# Mutating an antibody against a fish pyrin domain

The surface covered by this antibody Fv had two parts: a lysine-rich helix under the light chain (LC), and a loop with its flanking helices, mostly under the heavy chain (HC). Both belonged to a pyrin domain-containing protein from Cyprinoidei. Every structure and binding outcome here was computed rather than measured.

Target sequence: MMASVKKLLVDSLKELVEADLKDFQWHLVNLYHKRISKSELEKADRLDTVDMMVKCFGPEEAVKVMVDILRKMNQNDLAEQLENEHKQAQTEGNMKTSVSVGGKLNIRK

Starting antibody: VH: QITLKESGPTLVKPTQTLTLTCTVSGFSLTDYHVNWIRQPPGKALEWLGVIQYNGGTAYNAAFMSRLTITKDNSKNQVVLTMNNMDPVDTATYYCARRGRGDIPGTLDYWGQGTLVTVSS VL: DIQMTQSPSSLSASVGDRVTITCKASQDISDLLAWYQQKPGKAPKLLIYDAKNLQTGVPDRFSGSGYGTDFTFTISSLQPEDIATYFCQQYLLLPLTFGQGTKLEIK

The predicted pose of the binder on its target:
């Protein structure tokens, strides 16, 4: 679940050109300055930014924060895509854990 | 122009502490993360840990209890300290820079490596 | 931790042959995968980043593809100087993890 959340967050920031990435980071510091400082993000790239968000908010809240900021930036299609992909990843995770062979709870033999 | 070089002892006795210094040139330690990686003879590479441009660290859980990475930005030095060495820790130790921009997270420049032998 | 499994572990081919190596991640890593070449006694050299992008100075006979969990590395026409061990590395999550390597030899 950590890998799938981080993957989604990274993919979302990869859709932003550099100027939009800097705008995203500005919003992140401005809106959440008690959780993330400007000095922590001053030289951050996309991976650094995602790592800091997951560290500061945890994986589930980090998705909500990114969606919120993307909407404030008028990146509404990207925000919707991230939100939908996150819901889909949670659904697929649950479905995959309901079927198992060898060593799982519901396995015969 | 961009270089990293590992220096330190090449022979260490079991239980002793290994200290390796990575000296960098052509970039600032305030701009880049530096990683430590090792390769036991004939085996796969193992990531040990990283010190970030801002001084934050992360360690591989397998080594976390005995591993410390520090740096001195003004001296262009990153230091690996690994306690309680054992013969299984015999390996070539590398420091490597993490790329930035379009190649974030790759190890774009490596030191030549230094072989550390742990033997009685 | 994300496990990286390479196939094959060793490979013997002739000059001019097309060589294909695969790497499978235990979890979706997007395109955050690198390929390295390591010659005996030398540090690894980065060839490909973000699964498909050629590092500056790397010959165009090298290429990569893939997304998610399944990745492919190709040498389009094997040259004598390509004798090395090749390995993949994921960089989505720490710890950074490496494939066990594919030793490439020339017949």

Residues are numbered sequentially along each chain, not by an antibody scheme. The target's helix presented Ala3, Lys6, Lys7, Val10, Asp11 and Lys14, while the second patch set Leu47 among the charges of Glu40, Lys43, Asp45, Arg46 and Asp48. Each mutant was made from the best design so far, called the template, and compared with it.

## 1. HC Thr30Trp

HC Thr30, in CDR-H1, hydrogen-bonded to target Lys43 through its backbone. The mutant was predicted to associate about as readily as the template, which was kept. Tryptophan made the same bond, probably because a backbone contact asks little of the side chain.

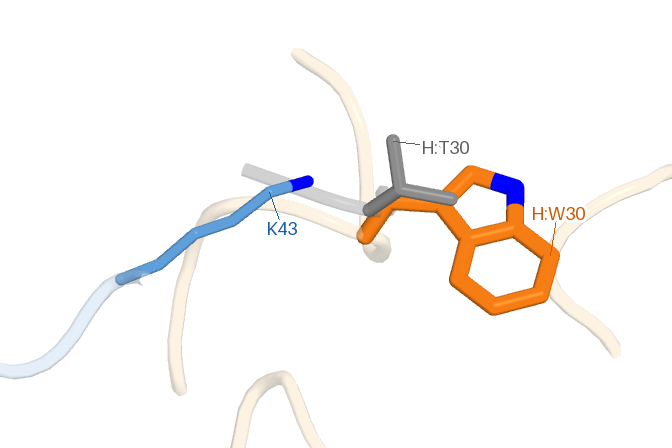
HC Thr30Trp near target Lys43, with the old side chain gray, the new one orange and the target blue. In every panel, a dashed line is a polar contact in that particular model; the text follows the consensus of the predictions, so the two can differ.

## 2. HC His33Lys + HC Pro104Met + LC Asp28Asn

HC His33 hydrogen-bonded to target Asp48, HC Pro104 grazed Leu47, and LC Asp28 formed a salt bridge with Lys7. Modelled binding moved sharply downward.

HC Lys33 paired with target Asp48, HC Met104 lay against Arg46, and LC Asn28 kept only its packing against Lys7. The antibody shifted, and HC Arg98 and Arg100 lost their salt bridges. The lysine may have competed with them, though no mutation was tested alone.

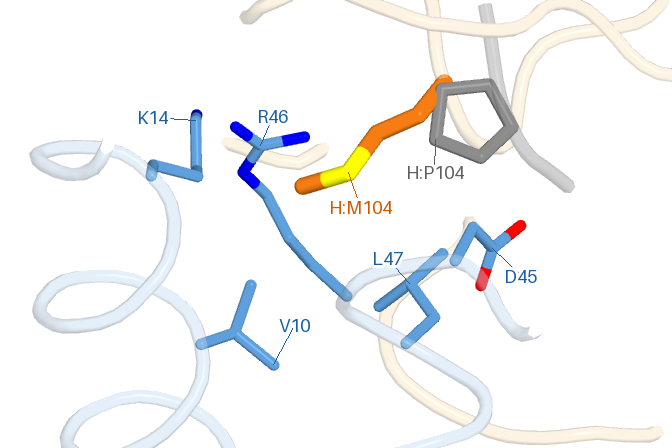
HC Pro104Met among target Val10, Lys14, Asp45, Arg46 and Leu47.

## 3. HC Gly101Asn + LC Asp50Thr + LC Tyr91Phe

HC Gly101 brushed target Asp45, LC Asp50 paired with Lys14, and LC Tyr91 rested on Leu47. Introducing these mutations left predicted affinity about unchanged, and none was kept.

HC Asn101 skimmed target Glu18 and Asp45, LC Thr50 made no lasting contact, and LC Phe91 still covered Leu47. Both the salt bridge and the tyrosine hydroxyl seemed dispensable in this combination.

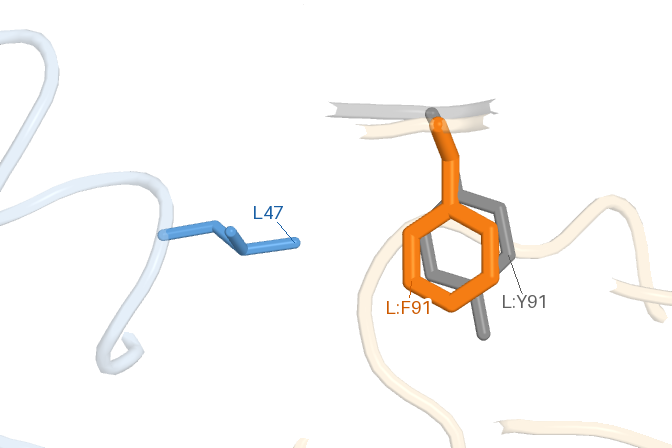
LC Tyr91Phe beside target Leu47.

## 4. HC Gly105Ser

HC Gly105, in CDR-H3, scarcely reached target Leu47. The mutant was predicted to associate more readily and became the template. Serine packed against the leucine, plausibly filling space that glycine left empty. The gain came despite HC Arg100 losing its salt bridge to target Asp48.

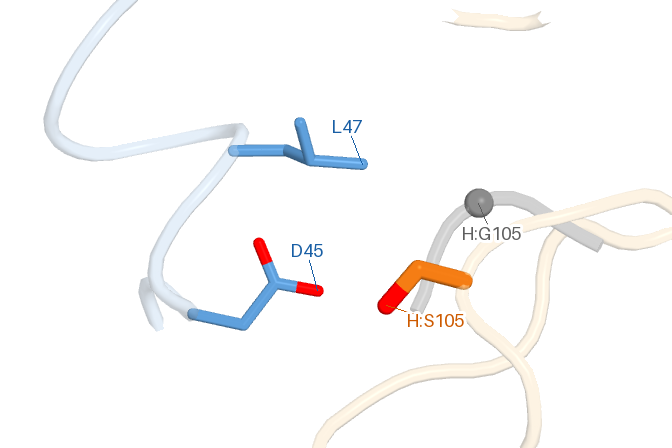
HC Gly105Ser with target Asp45 and Leu47.

## 5. HC Arg100Asn

HC Arg100 lay against target Lys43 and hydrogen-bonded to its backbone. Per the model, binding moved neither up nor down, so the template stayed. Asparagine had no stable contact and the antibody shifted, suggesting that the arginine offered little net benefit.

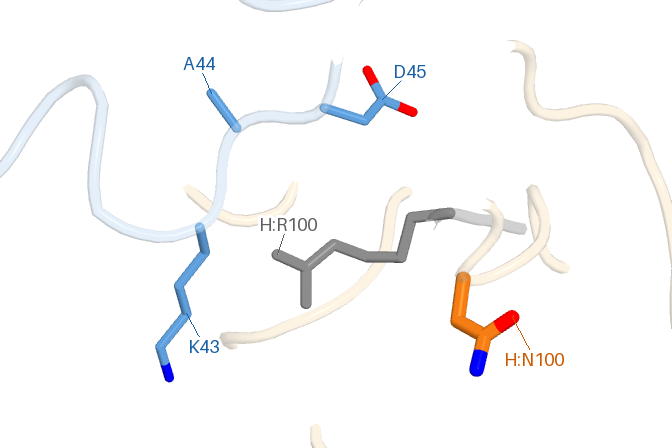
HC Arg100Asn near target Lys43, Ala44 and Asp45.

## 6. LC Leu92Glu

LC Leu92, in CDR-L3, nestled against target Lys6, Lys7 and Val10, its backbone hydrogen-bonding to Lys6. Introducing glutamate greatly decreased predicted affinity, and no reliable binding geometry emerged. Nearby lysines might seem to invite an acid, but their hydrocarbon stems and the valine probably formed a greasy seat unsuited to charge.

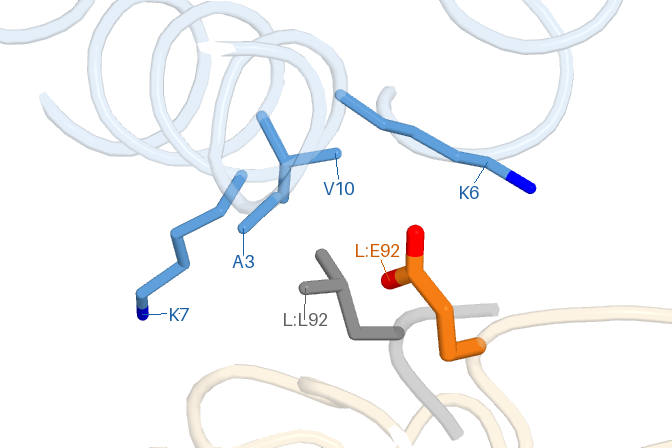
LC Leu92Glu with target Ala3, Lys6, Lys7 and Val10.

## 7. LC Ser30Arg

LC Ser30, in CDR-L1, touched target Lys7 and hydrogen-bonded to Asp11. The mutant was expected to associate far less readily, and its placement was uncertain. Although arginine can pair with aspartate, here it may have been too large and too close to the target's positive Lys7.

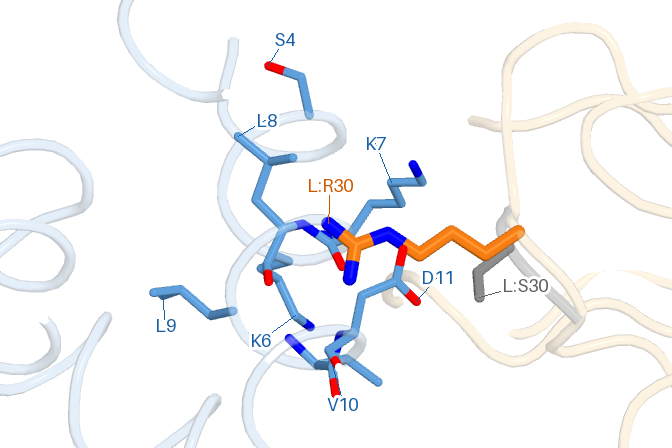
LC Ser30Arg overlaid on the template's pose, near target Lys7, Val10 and Asp11.

## 8. LC Asp28Trp

LC Asp28 both packed against target Lys7 and paired with its charge. Computed binding fell steeply after the mutation. With no trustworthy pose to inspect, either the lost charge or the bulky ring could have been responsible.

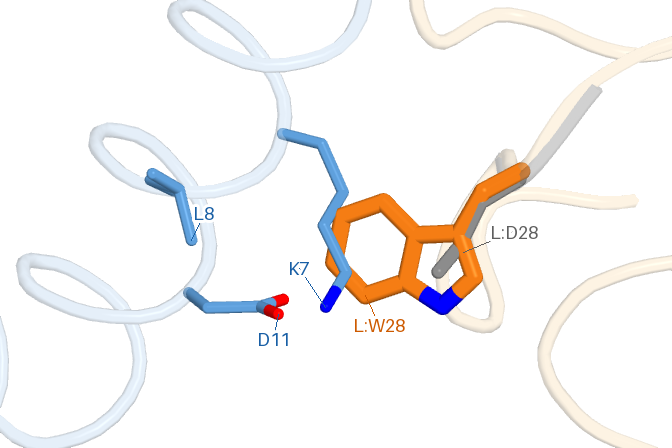
LC Asp28Trp overlaid on the template's pose, beside target Lys7, Leu8 and Asp11.

## 9. HC Tyr53Asp + HC Ser105Gly + LC Asp31Ile

HC Tyr53, in CDR-H2, hydrogen-bonded to the backbone of target Glu40 and leaned on Lys43. HC Ser105 touched target Leu47, and LC Asp31 paired with Lys14. Introducing the trio greatly decreased predicted affinity.

HC Asp53 lost steady contact, while the other two hardly reached their partners. The antibody shifted, and new salt bridges from HC Arg100 to target Asp45 and Asp48 did not compensate. Undoing the helpful serine probably contributed, as may removing the aromatic ring.

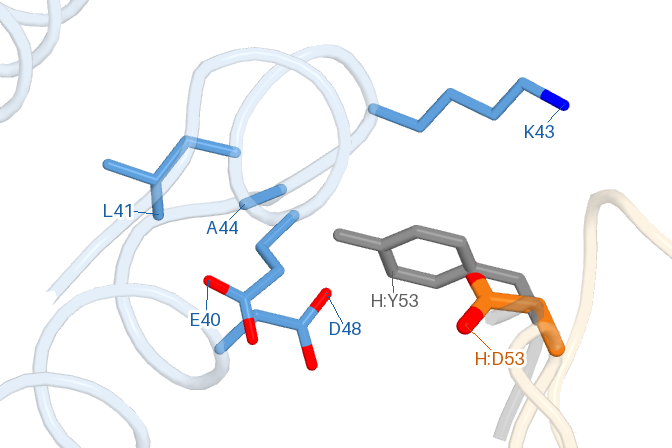
HC Tyr53Asp among target Glu40, Leu41, Lys43, Ala44 and Asp48.

## 10. HC Arg100His + LC Asp31Ser + LC Leu94Tyr

HC Arg100 contacted target Lys43, LC Asp31 formed a salt bridge with Lys14, and LC Leu94 had no regular partner. The mutant was predicted to associate more readily, and all three mutations entered the template.

HC His100 kept the bond to target Lys43's backbone and packed against Asp45. LC Ser31 hydrogen-bonded to target Lys14, while LC Tyr94 remained unengaged. Elsewhere, HC Thr30 gained a hydrogen bond to target Lys43, HC Tyr53 reached Met52, and the HC Asp102 backbone bonded to Arg46, though HC Ser105 stopped packing against Leu47. The benefit may have come from this broad resettling, and no single mutation could be credited.

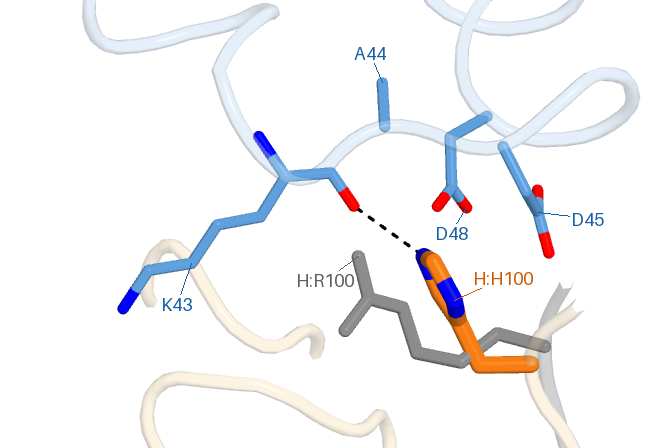
HC Arg100His with target Lys43, Ala44, Asp45 and Asp48.

## 11. LC Asp28Ile

LC Asp28 still held target Lys7 through packing and a salt bridge. Modelled binding stayed about level, and aspartate was retained.

Isoleucine lay against target Ser4 and Lys7, while HC Thr30 lost its bonds to Lys43 and HC Tyr53 left Met52. Packing could apparently substitute for charge here, pointing to bulk as tryptophan's likelier problem.

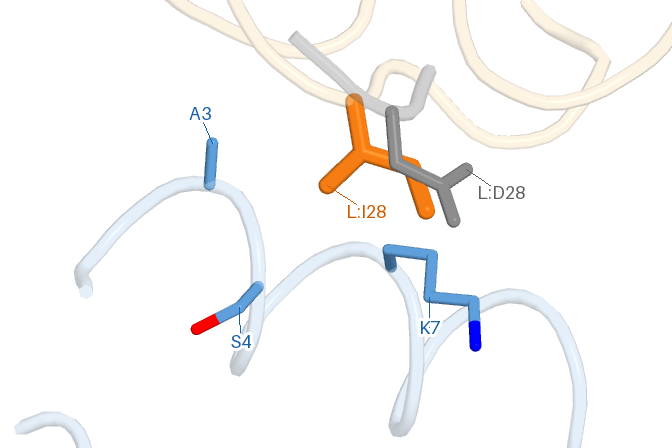
LC Asp28Ile near target Ala3, Ser4 and Lys7.

## 12. LC Asp50Lys

LC Asp50, in CDR-L2, formed a salt bridge with target Lys14. Introducing lysine sharply decreased predicted affinity and left no dependable pose. Since neutral threonine had been tolerated in mutant 3, repulsion between the lysines was a likelier cause than the missing bridge alone.

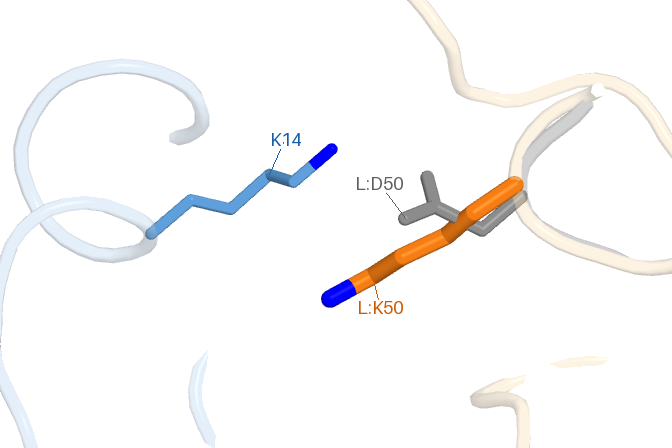
LC Asp50Lys overlaid on the template's pose, beside target Lys14.

## 13. HC Thr30Val

HC Thr30 now hydrogen-bonded to target Lys43 through both backbone and side chain. The mutant was predicted to associate about as readily as the template, which stayed. Valine, similar in shape but lacking the hydroxyl, merely brushed the lysine, so those bonds seemed to count for little.

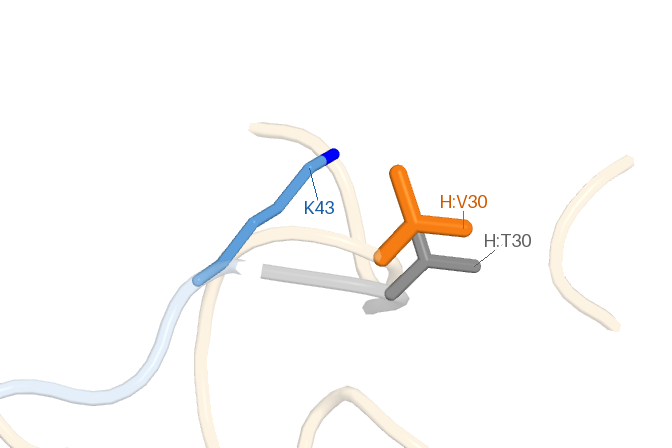
HC Thr30Val next to target Lys43.

## 14. HC Pro104Val

HC Pro104 spanned both target patches, touching Lys14 and Leu47. Per the model, binding moved downward.

Valine packed against target Arg46 and Leu47 but no longer Lys14. HC Thr30 also lost its side-chain bond, and HC Tyr53 its contact with target Met52. Proline's rigid ring may have held CDR-H3 in a shape that suited both patches.

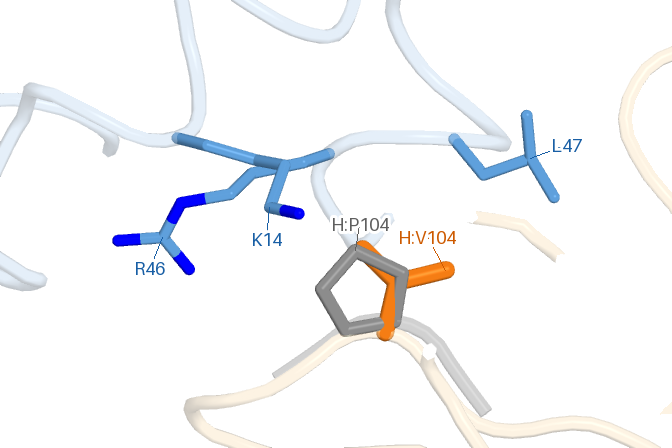
HC Pro104Val among target Lys14, Arg46 and Leu47.

## 15. HC Tyr53Phe + LC Ser30Arg + LC Leu32Phe

HC Tyr53 bonded to target Glu40's backbone and touched Lys43, Ala44 and Met52. LC Ser30 bonded to target Asp11, and LC Leu32 rested on Val10. Introducing these mutations greatly decreased predicted affinity, and the antibody could not be placed confidently. LC Ser30Arg had done similar damage alone and may have sufficed, leaving the phenylalanines' effects unknown.

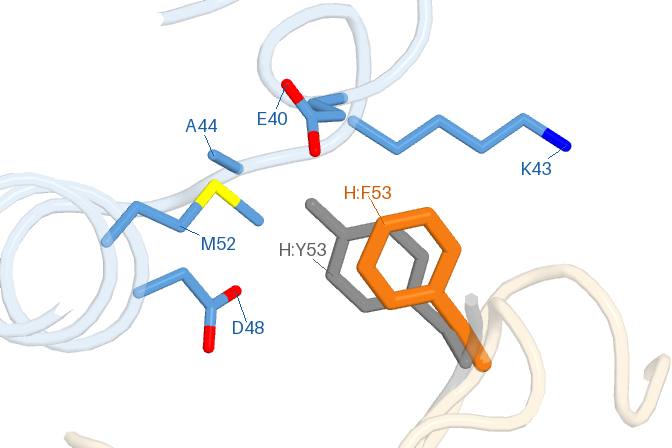
HC Tyr53Phe overlaid on the template's pose, with target Glu40, Lys43, Ala44, Asp48 and Met52.

## 16. HC Asp102Phe

HC Asp102, in CDR-H3, held target Arg46 by a salt bridge and a backbone hydrogen bond, but sat near the like-charged Glu18. The mutant was expected to associate less readily.

Phenylalanine kept the backbone bond and packed against target Val17, Glu18 and Arg46. That apparently failed to repay the loss of the salt bridge, the HC Thr30 bonds and the HC Tyr53 contact with target Met52.

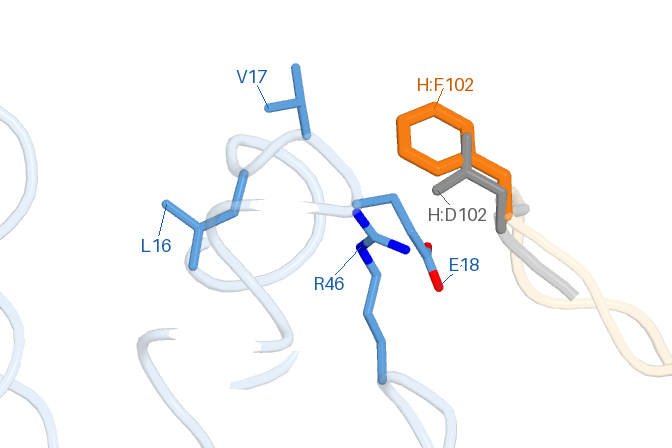
HC Asp102Phe with target Leu16, Val17, Glu18 and Arg46.

## 17. HC Gly99Asn + HC Pro104Phe + LC Ser31Gln

HC Gly99 grazed target Asp45, HC Pro104 touched Lys14 and Leu47, and LC Ser31 hydrogen-bonded to Lys14. Computed binding moved far downward.

HC Asn99 found no stable partner, and LC Gln31 only skimmed target Lys14. HC Phe104 met target Val10, Lys14 and Arg46 but left Leu47. The antibody shifted, shedding the same HC Thr30 and Tyr53 contacts as mutant 16. Losing proline probably contributed, though the other mutations may have too.

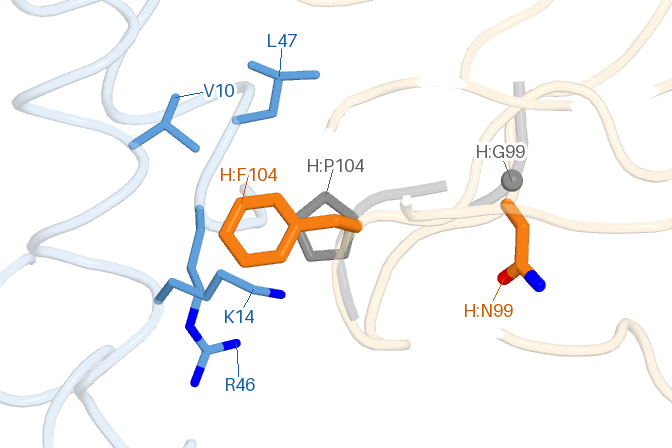
HC Pro104Phe + HC Gly99Asn with target Val10, Lys14, Arg46 and Leu47.

## 18. HC Asn54Leu

HC Asn54, in CDR-H2, made only glancing contact with target Met52. Introducing leucine increased predicted affinity, and the mutation was kept.

Leucine lay against target Glu40, plausibly using the nonpolar stem of that acidic residue. HC Thr30's side-chain bond and HC Tyr53's contact with target Met52 disappeared here too, so their loss alone was unlikely to explain earlier setbacks.

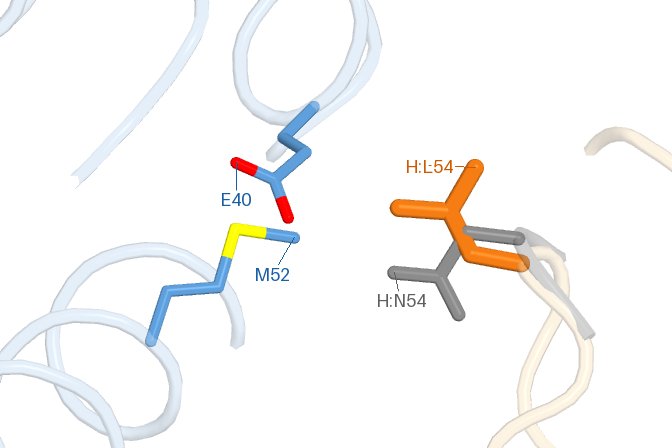
HC Asn54Leu near target Glu40 and Met52.

## What this target wants from a binder

Mutant 18 was the best design, with far better predicted binding than the start and a confidently modelled interface. It carried HC Asn54Leu + HC Arg100His + HC Gly105Ser + LC Asp31Ser + LC Leu94Tyr.

Final antibody: VH: QITLKESGPTLVKPTQTLTLTCTVSGFSLTDYHVNWIRQPPGKALEWLGVIQYLGGTAYNAAFMSRLTITKDNSKNQVVLTMNNMDPVDTATYYCARRGHGDIPSTLDYWGQGTLVTVSS VL: DIQMTQSPSSLSASVGDRVTITCKASQDISSLLAWYQQKPGKAPKLLIYDAKNLQTGVPDRFSGSGYGTDFTFTISSLQPEDIATYFCQQYLLYPLTFGQGTKLEIK

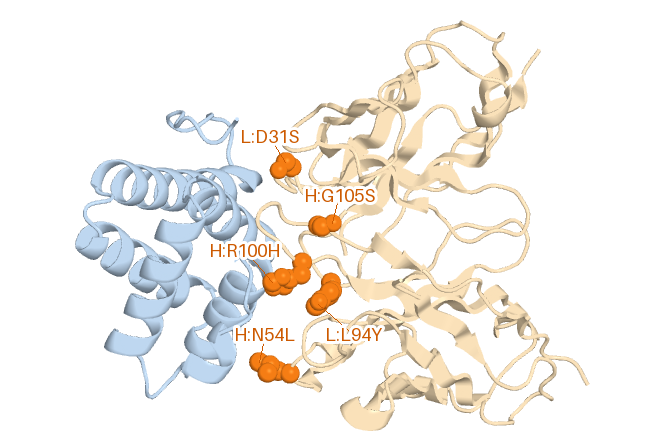
The final complex, with the target pale blue, the binder pale orange and the mutated side chains as orange spheres.

Along the target's first helix, the predictions favored nonpolar packing from LC Leu92, supported by LC Leu32 and Leu93, and a small hydrogen-bonding residue at LC 30 facing target Asp11. LC 28 accepted aspartate or isoleucine, while LC Asp50 and Ser31 suited target Lys14.

On the second patch, they favored proline at HC 104, aspartate at HC 102, serine at HC 105 and leucine at HC 54. HC Tyr53 and Asp31 held target Lys43, while HC His33, Arg98 and His100 covered the target's Asp45 and Asp48. HC 30 and 100 tolerated change.

The predictions argued against charge at LC 92, arginine at LC 30, a bulky ring at LC 28 or HC 102, a positive residue at LC 50, and replacing HC Pro104. For all the charge on this surface, they favored modest, close-fitting side chains over simply collecting more salt bridges.